Nanobody mutants against a UBP-type domain-containing protein

Target sequence: MATCSHLDQVVLLEPAQPVAGCEECLRTGGRWVHLRMCQTCGQIGCCDSSPNRHASKHALEESHPILRSVEPGEHWSWCVIDEVAFELRPGA

Starting nanobody: QLQLVESGGGLVQAGGSMRLSCAASRNTDNFITGWHRQAPGKQRELVAKILGSVTLYADSVKGRFTISRDNTKNTVYLQMNSLKVEDTAVYYCAAFDSDYLEHYWGQGTQVTVSS

Predicted starting complex, target first:
Amino acid sequence: MATCSHLDQVVLLEPAQPVAGCEECLRTGGRWVHLRMCQTCGQIGCCDSSPNRHASKHALEESHPILRSVEPGEHWSWCVIDEVAFELRPGA
Amino acid sequence: QLQLVESGGGLVQAGGSMRLSCAASRNTDNFITGWHRQAPGKQRELVAKILGSVTLYADSVKGRFTISRDNTKNTVYLQMNSLKVEDTAVYYCAAFDSDYLEHYWGQGTQVTVSS
Repeated sequence: MATCSHLDQVVLLEPAQPVAGCEECLRTGGRWVHLRMCQTCGQIGCCDSSPNRHASKHALEESHPILRSVEPGEHWSWCVIDEVAFELRPGA
Repeated sequence: QLQLVESGGGLVQAGGSMRLSCAASRNTDNFITGWHRQAPGKQRELVAKILGSVTLYADSVKGRFTISRDNTKNTVYLQMNSLKVEDTAVYYCAAFDSDYLEHYWGQGTQVTVSS
């Protein structure tokens, strides 16, 4: 079983409001491929295949290691430090 | 489909320095790359990660180790200074593709720090 030592940093399971795009890319005119949410603070950033890689850079710079996909139909999370994936669901 | 090969390990005296290299078989710009280590009888632990210019270090190595990359050679480096006996371990290069949640690991290179 994959283990993650950072699960106590998860605050948000779902986006607080509809996801419009990568927040920093929208501010600066950048482009993204896929969207991720920081599960500590809710920042919506772009994936590592995107030019700017805002989600992972945020995770590393702010020490918020748990990211979740917010693409339609995707429910997986992962920890960028422990490099393990898992699913966090409310009321499991 | 991605191969990682570590080199540069060996024996070094405490207080010494050593540089590890990790050559990738193809471009890893999209990957979070880095180093982990495993000492005898212990679990593998993170040492350092790099994505673009952003780095993260384990507390036990901050200020002593530096991760860097040379994208023209598809190579990630770990510069280890002020080495301690407790740094003795097999060091593994890793790459993580967060889009497909796929890990790639090298074979490991032994680093032994003698007192």

All structures and binding outcomes here were computed predictions, not assay measurements.

1. The first mutant paired G to A at position 52 (CDR2, numbering sequentially) with S to M at position 98 (CDR3), and was inferior to the start by the score. G52 had only grazed target R53, while S98 had hydrogen-bonded to target D48 and rested against W78. No reliable complex was predicted, and neither mutation could be blamed alone.

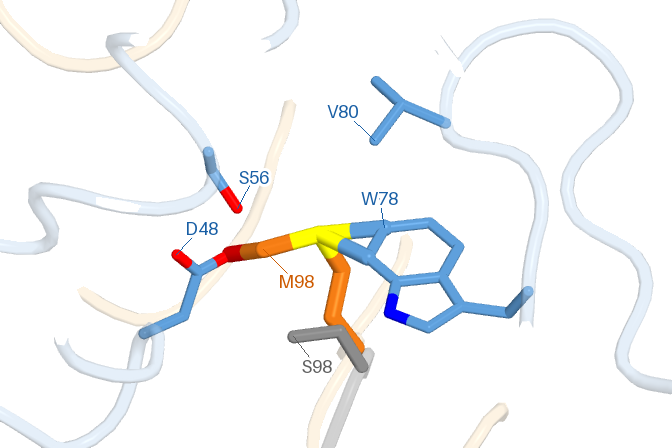
S to M at position 98, old side chain gray and new orange, with target D48, W78 and V80 in blue. Here and below, any dashes link polar atoms that lie close in one sampled model; the discussion ignores those that don't recur across predictions.

2. K to H at position 49, in CDR2, also scored as inferior. Lysine had formed a salt bridge with target E83, packed against target I81 and hydrogen-bonded to its backbone. The mutant's placement was uncertain, but histidine, shorter and mostly neutral, probably could not do all three.

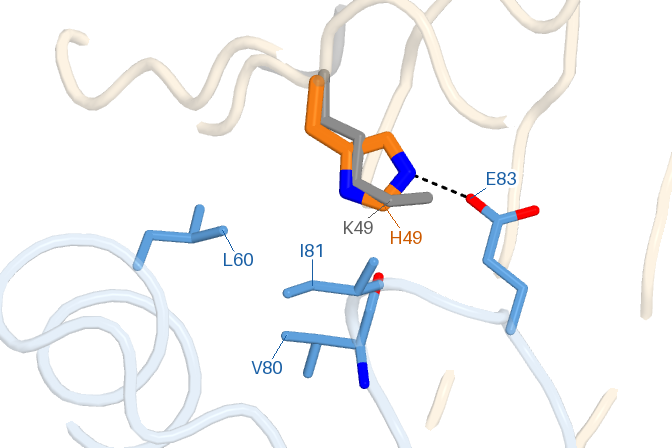
K to H at position 49, with target I81 and E83.

3. In CDR1, I to K at position 32 gave an inferior score. Isoleucine had made a hydrophobic contact with target V80. Lysine yielded no dependable model, perhaps because burying a charge there was costly.

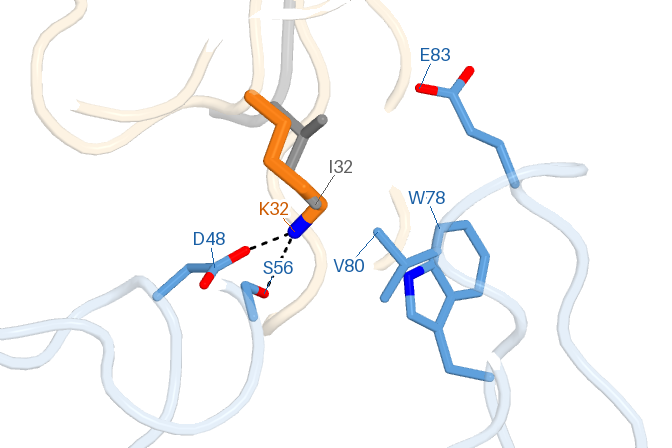
I to K at position 32, with target W78, V80 and E83.

4. Two CDR3 mutations, S to R at position 98 and H to K at position 103, were together inferior by the score. S98 had engaged target D48 and W78, and H103 had lain against target E83, hydrogen-bonding to its backbone. Positive charges near acids might seem attractive, but the nanobody could not be placed reliably.

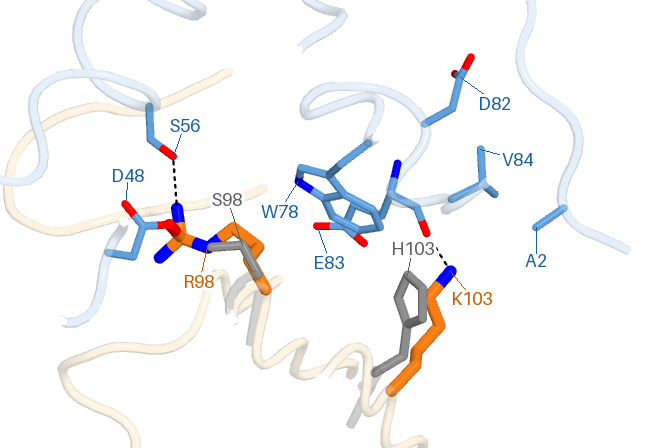
S to R at position 98 and H to K at position 103, with target D48, W78 and E83.

5. Combining L to I at position 51 (CDR2) with S to P at position 98 produced an inferior score. L51 had leaned on target R53 and S56, and the new contacts were unresolved. Isoleucine's different branching or the loss of serine's hydroxyl beside target D48 could have been responsible.

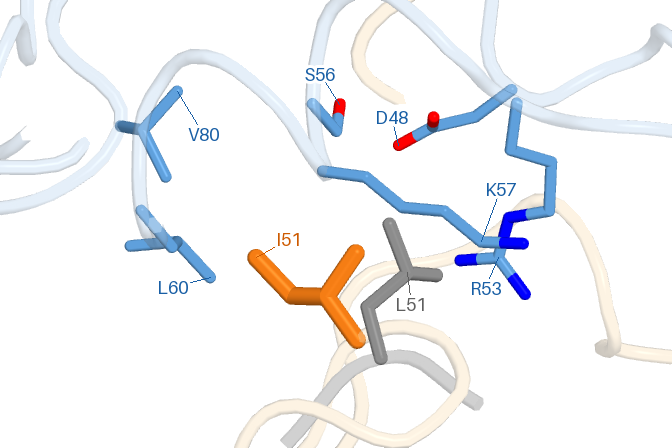
L to I at position 51, with target R53 and S56.

6. With F to K at position 96, in CDR3, the score was inferior. Phenylalanine had packed against target W78 and E83. No trustworthy pose emerged, suggesting that a possible charge pair with E83 could not replace that packing.

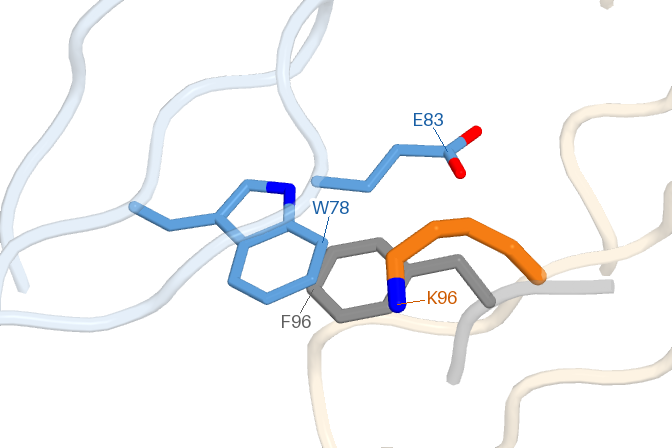
F to K at position 96, with target W78 and E83.

7. K to R at position 49 was inferior by the score, leaving the start as the best design so far. Although the charge was preserved, the predicted complex became uncertain. Lysine's contacts with target I81 and E83 may therefore have depended on its shape too.

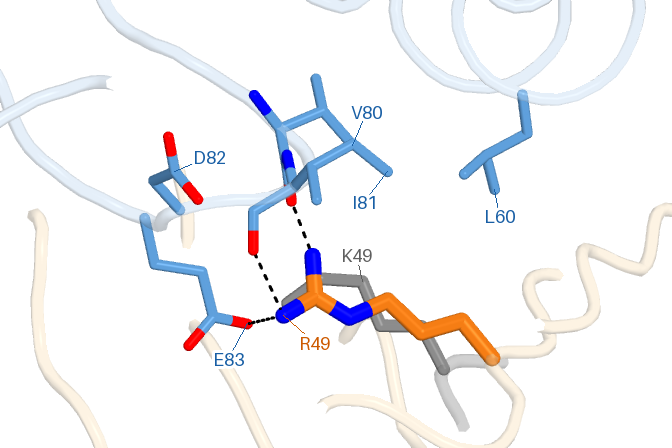
K to R at position 49, with target I81, D82 and E83.

8. L to F at position 51 was superior by the score and was carried forward. The ring kept leucine's contacts with target R53 and S56 and reached D48 and K57 as well. This broader packing apparently outweighed a new close approach between two positive residues, binder R69 and target R53.

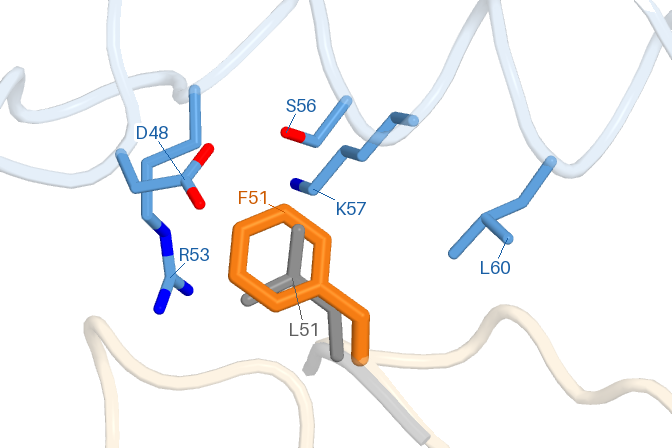
L to F at position 51, with target D48, R53, S56 and K57.

9. In CDR3, L to M at position 101 plus H to S at position 103 scored as far superior, and both were kept. Flexible methionine added target W76 to leucine's contacts with W78 and A85, though leucine had also reached it in the starting design. Serine retained packing and a hydrogen bond with target E83, but lost the bond to its backbone. Elsewhere, binder framework residues H36 and L46 engaged target I81, binder K49 reached target L60, and binder R69 no longer crowded target R53. The whole interface may have settled better, with neither mutation's share isolated.

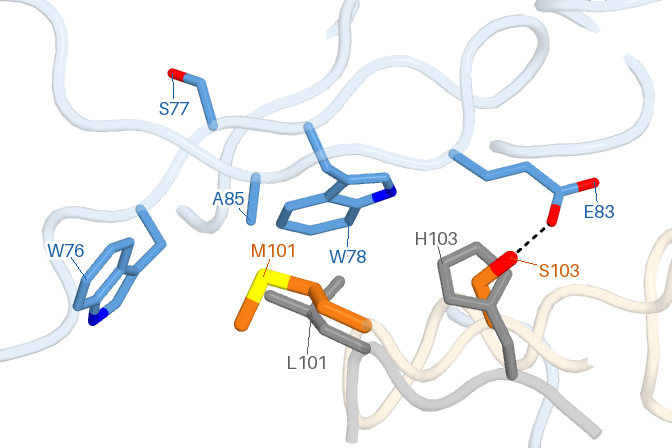
L to M at position 101 and H to S at position 103, with target W76, W78, E83 and A85.

10. K to L at position 49 with S to K at position 103 was far inferior to the best design so far by the score. Both old side chains had bonded to target E83, and the mutant had no convincing pose. Leucine cannot supply lysine's salt bridge or its hydrogen bond to target I81, a plausible cause, though K103 may have contributed.

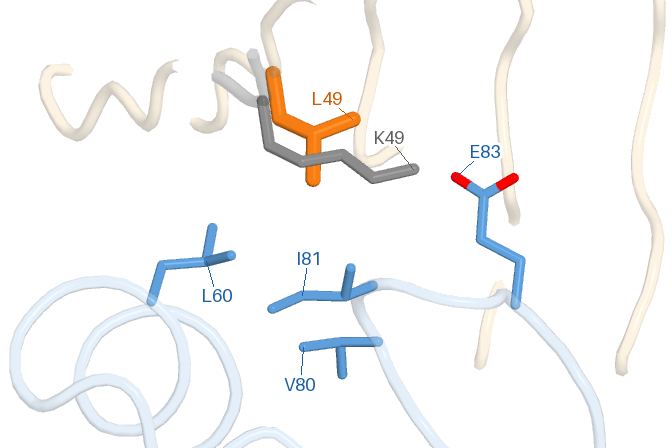
K to L at position 49, with target L60, I81 and E83.

11. G to D at position 52 earned a superior score and joined the best design so far. Where glycine had hardly reached target R53, aspartate formed salt bridges with both R53 and K57 and packed against K57. Complementing this basic patch likely explained the gain.

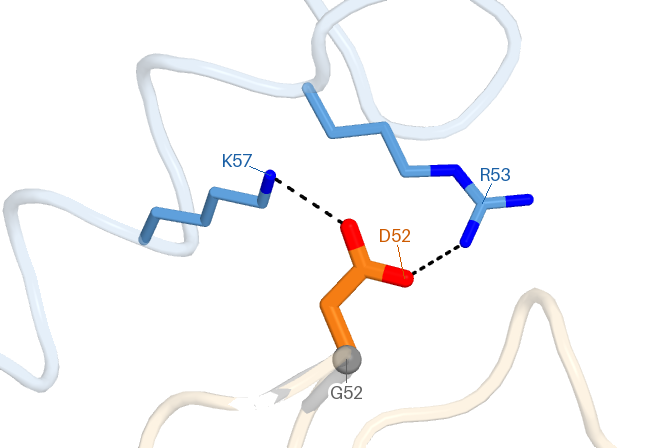
G to D at position 52, with target R53 and K57.

12. The mutant carrying S to D at position 53 (CDR2) and S to K at position 103 was inferior by the score. Binder S53 had lacked a steady partner, whereas D53 paired with target K57. K103 traded serine's hydrogen bond to target E83 for a salt bridge. However, binder L46, K49 and F96 lost their packing against target I81, L60 and V80, respectively, which may have cost more than the charge pairs returned.

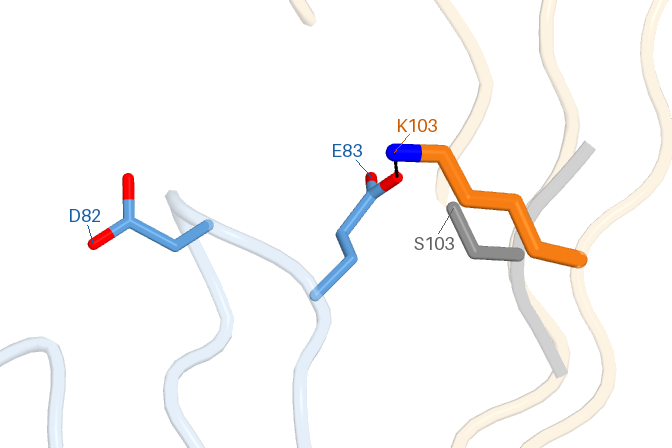
S to K at position 103, with target D82 and E83.

13. D to R at position 52 gave a far inferior score. Aspartate had bridged target R53 and K57, and arginine presumably repelled them, although the model was too uncertain to show it.

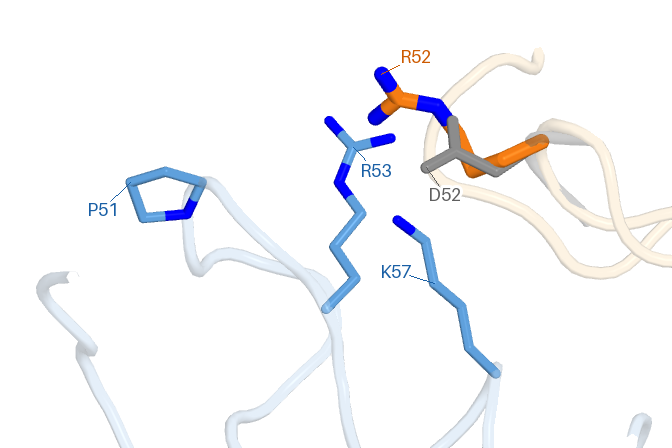
D to R at position 52, with target R53 and K57.

14. For F to M at position 96, the score was inferior. Methionine touched the same target residues, W78, V80 and E83, but other contacts shifted. Binder K49 gained packing against target V80 while losing its hydrogen bond to the I81 backbone, and binder S98 switched its hydrogen bond from target D48 to W78. The rigid ring may have helped keep those bonds aligned.

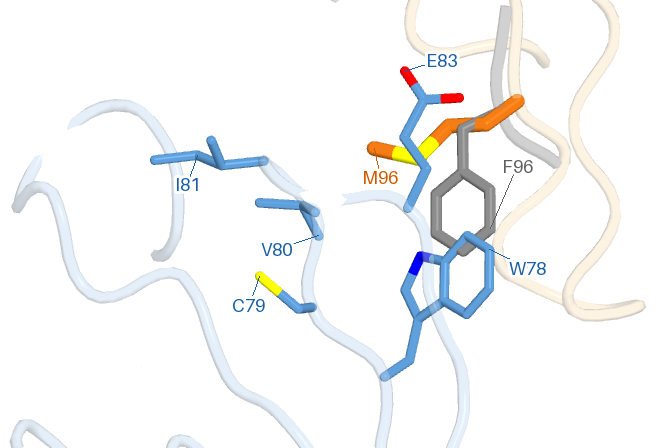
F to M at position 96, with target W78, V80 and E83.

15. D to E at position 52 was about level by the score, so aspartate stayed. Glutamate made the same salt bridges with target R53 and K57, suggesting that charge mattered more than length.

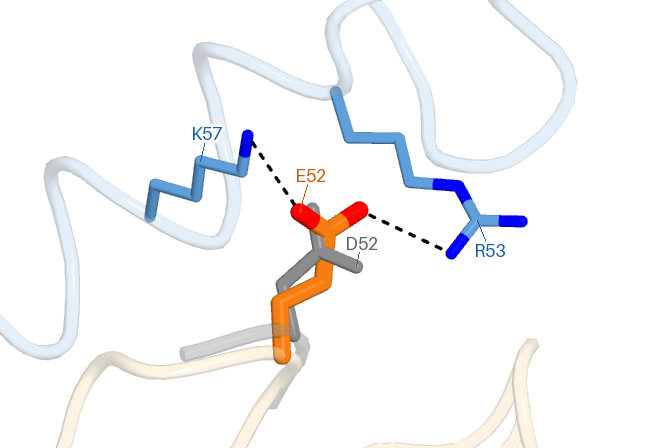
D to E at position 52, with target R53 and K57.

16. On its own, S to R at position 98 was far inferior by the score. Serine had hydrogen-bonded to target D48 while sitting against W78. Arginine left no credible pose, possibly because it was too bulky for that space.

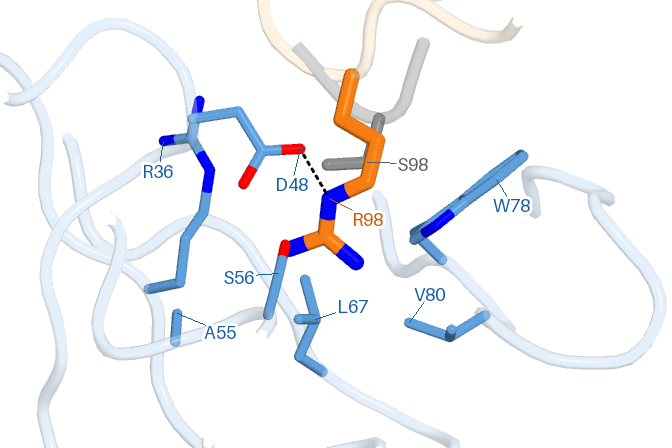
S to R at position 98, with target R36, D48 and W78.

The best design overall was mutant 11, far superior to the start by the score and with a confidently predicted interface. It carried F51, D52, M101 and S103.

Final sequence: QLQLVESGGGLVQAGGSMRLSCAASRNTDNFITGWHRQAPGKQRELVAKIFDSVTLYADSVKGRFTISRDNTKNTVYLQMNSLKVEDTAVYYCAAFDSDYMESYWGQGTQVTVSS

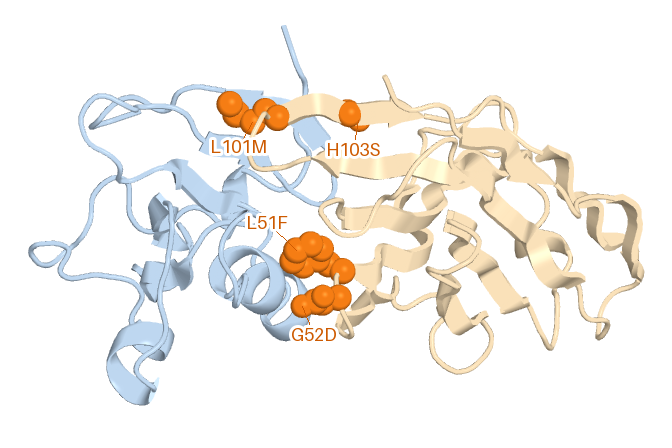
The whole final complex, target pale blue and binder pale orange, with side chains that differ from the start as orange spheres.

In the binder's CDR2, the predictions favored lysine at 49 for target I81 and E83, an aromatic ring at 51, and either acidic residue at 52 facing target R53 and K57. In CDR3, they favored phenylalanine at 96 and a small hydrogen-bonding serine at 98, both against target W78. Methionine at 101 and serine at 103 were favored as a pair, meeting the target's tryptophans and E83, respectively. In CDR1, hydrophobic I32 suited target V80. Binder D99, paired with target R36, and binder V54 and L56, against target L60, also supported the modelled interface but were never varied.

The predictions argued against replacing binder K49 or putting positive charge at 32, 52, 96 or 98. Lysine at 103 appeared only in inferior double mutants, so the case against it was less direct. Added salt bridges were favored where the surrounding packing survived.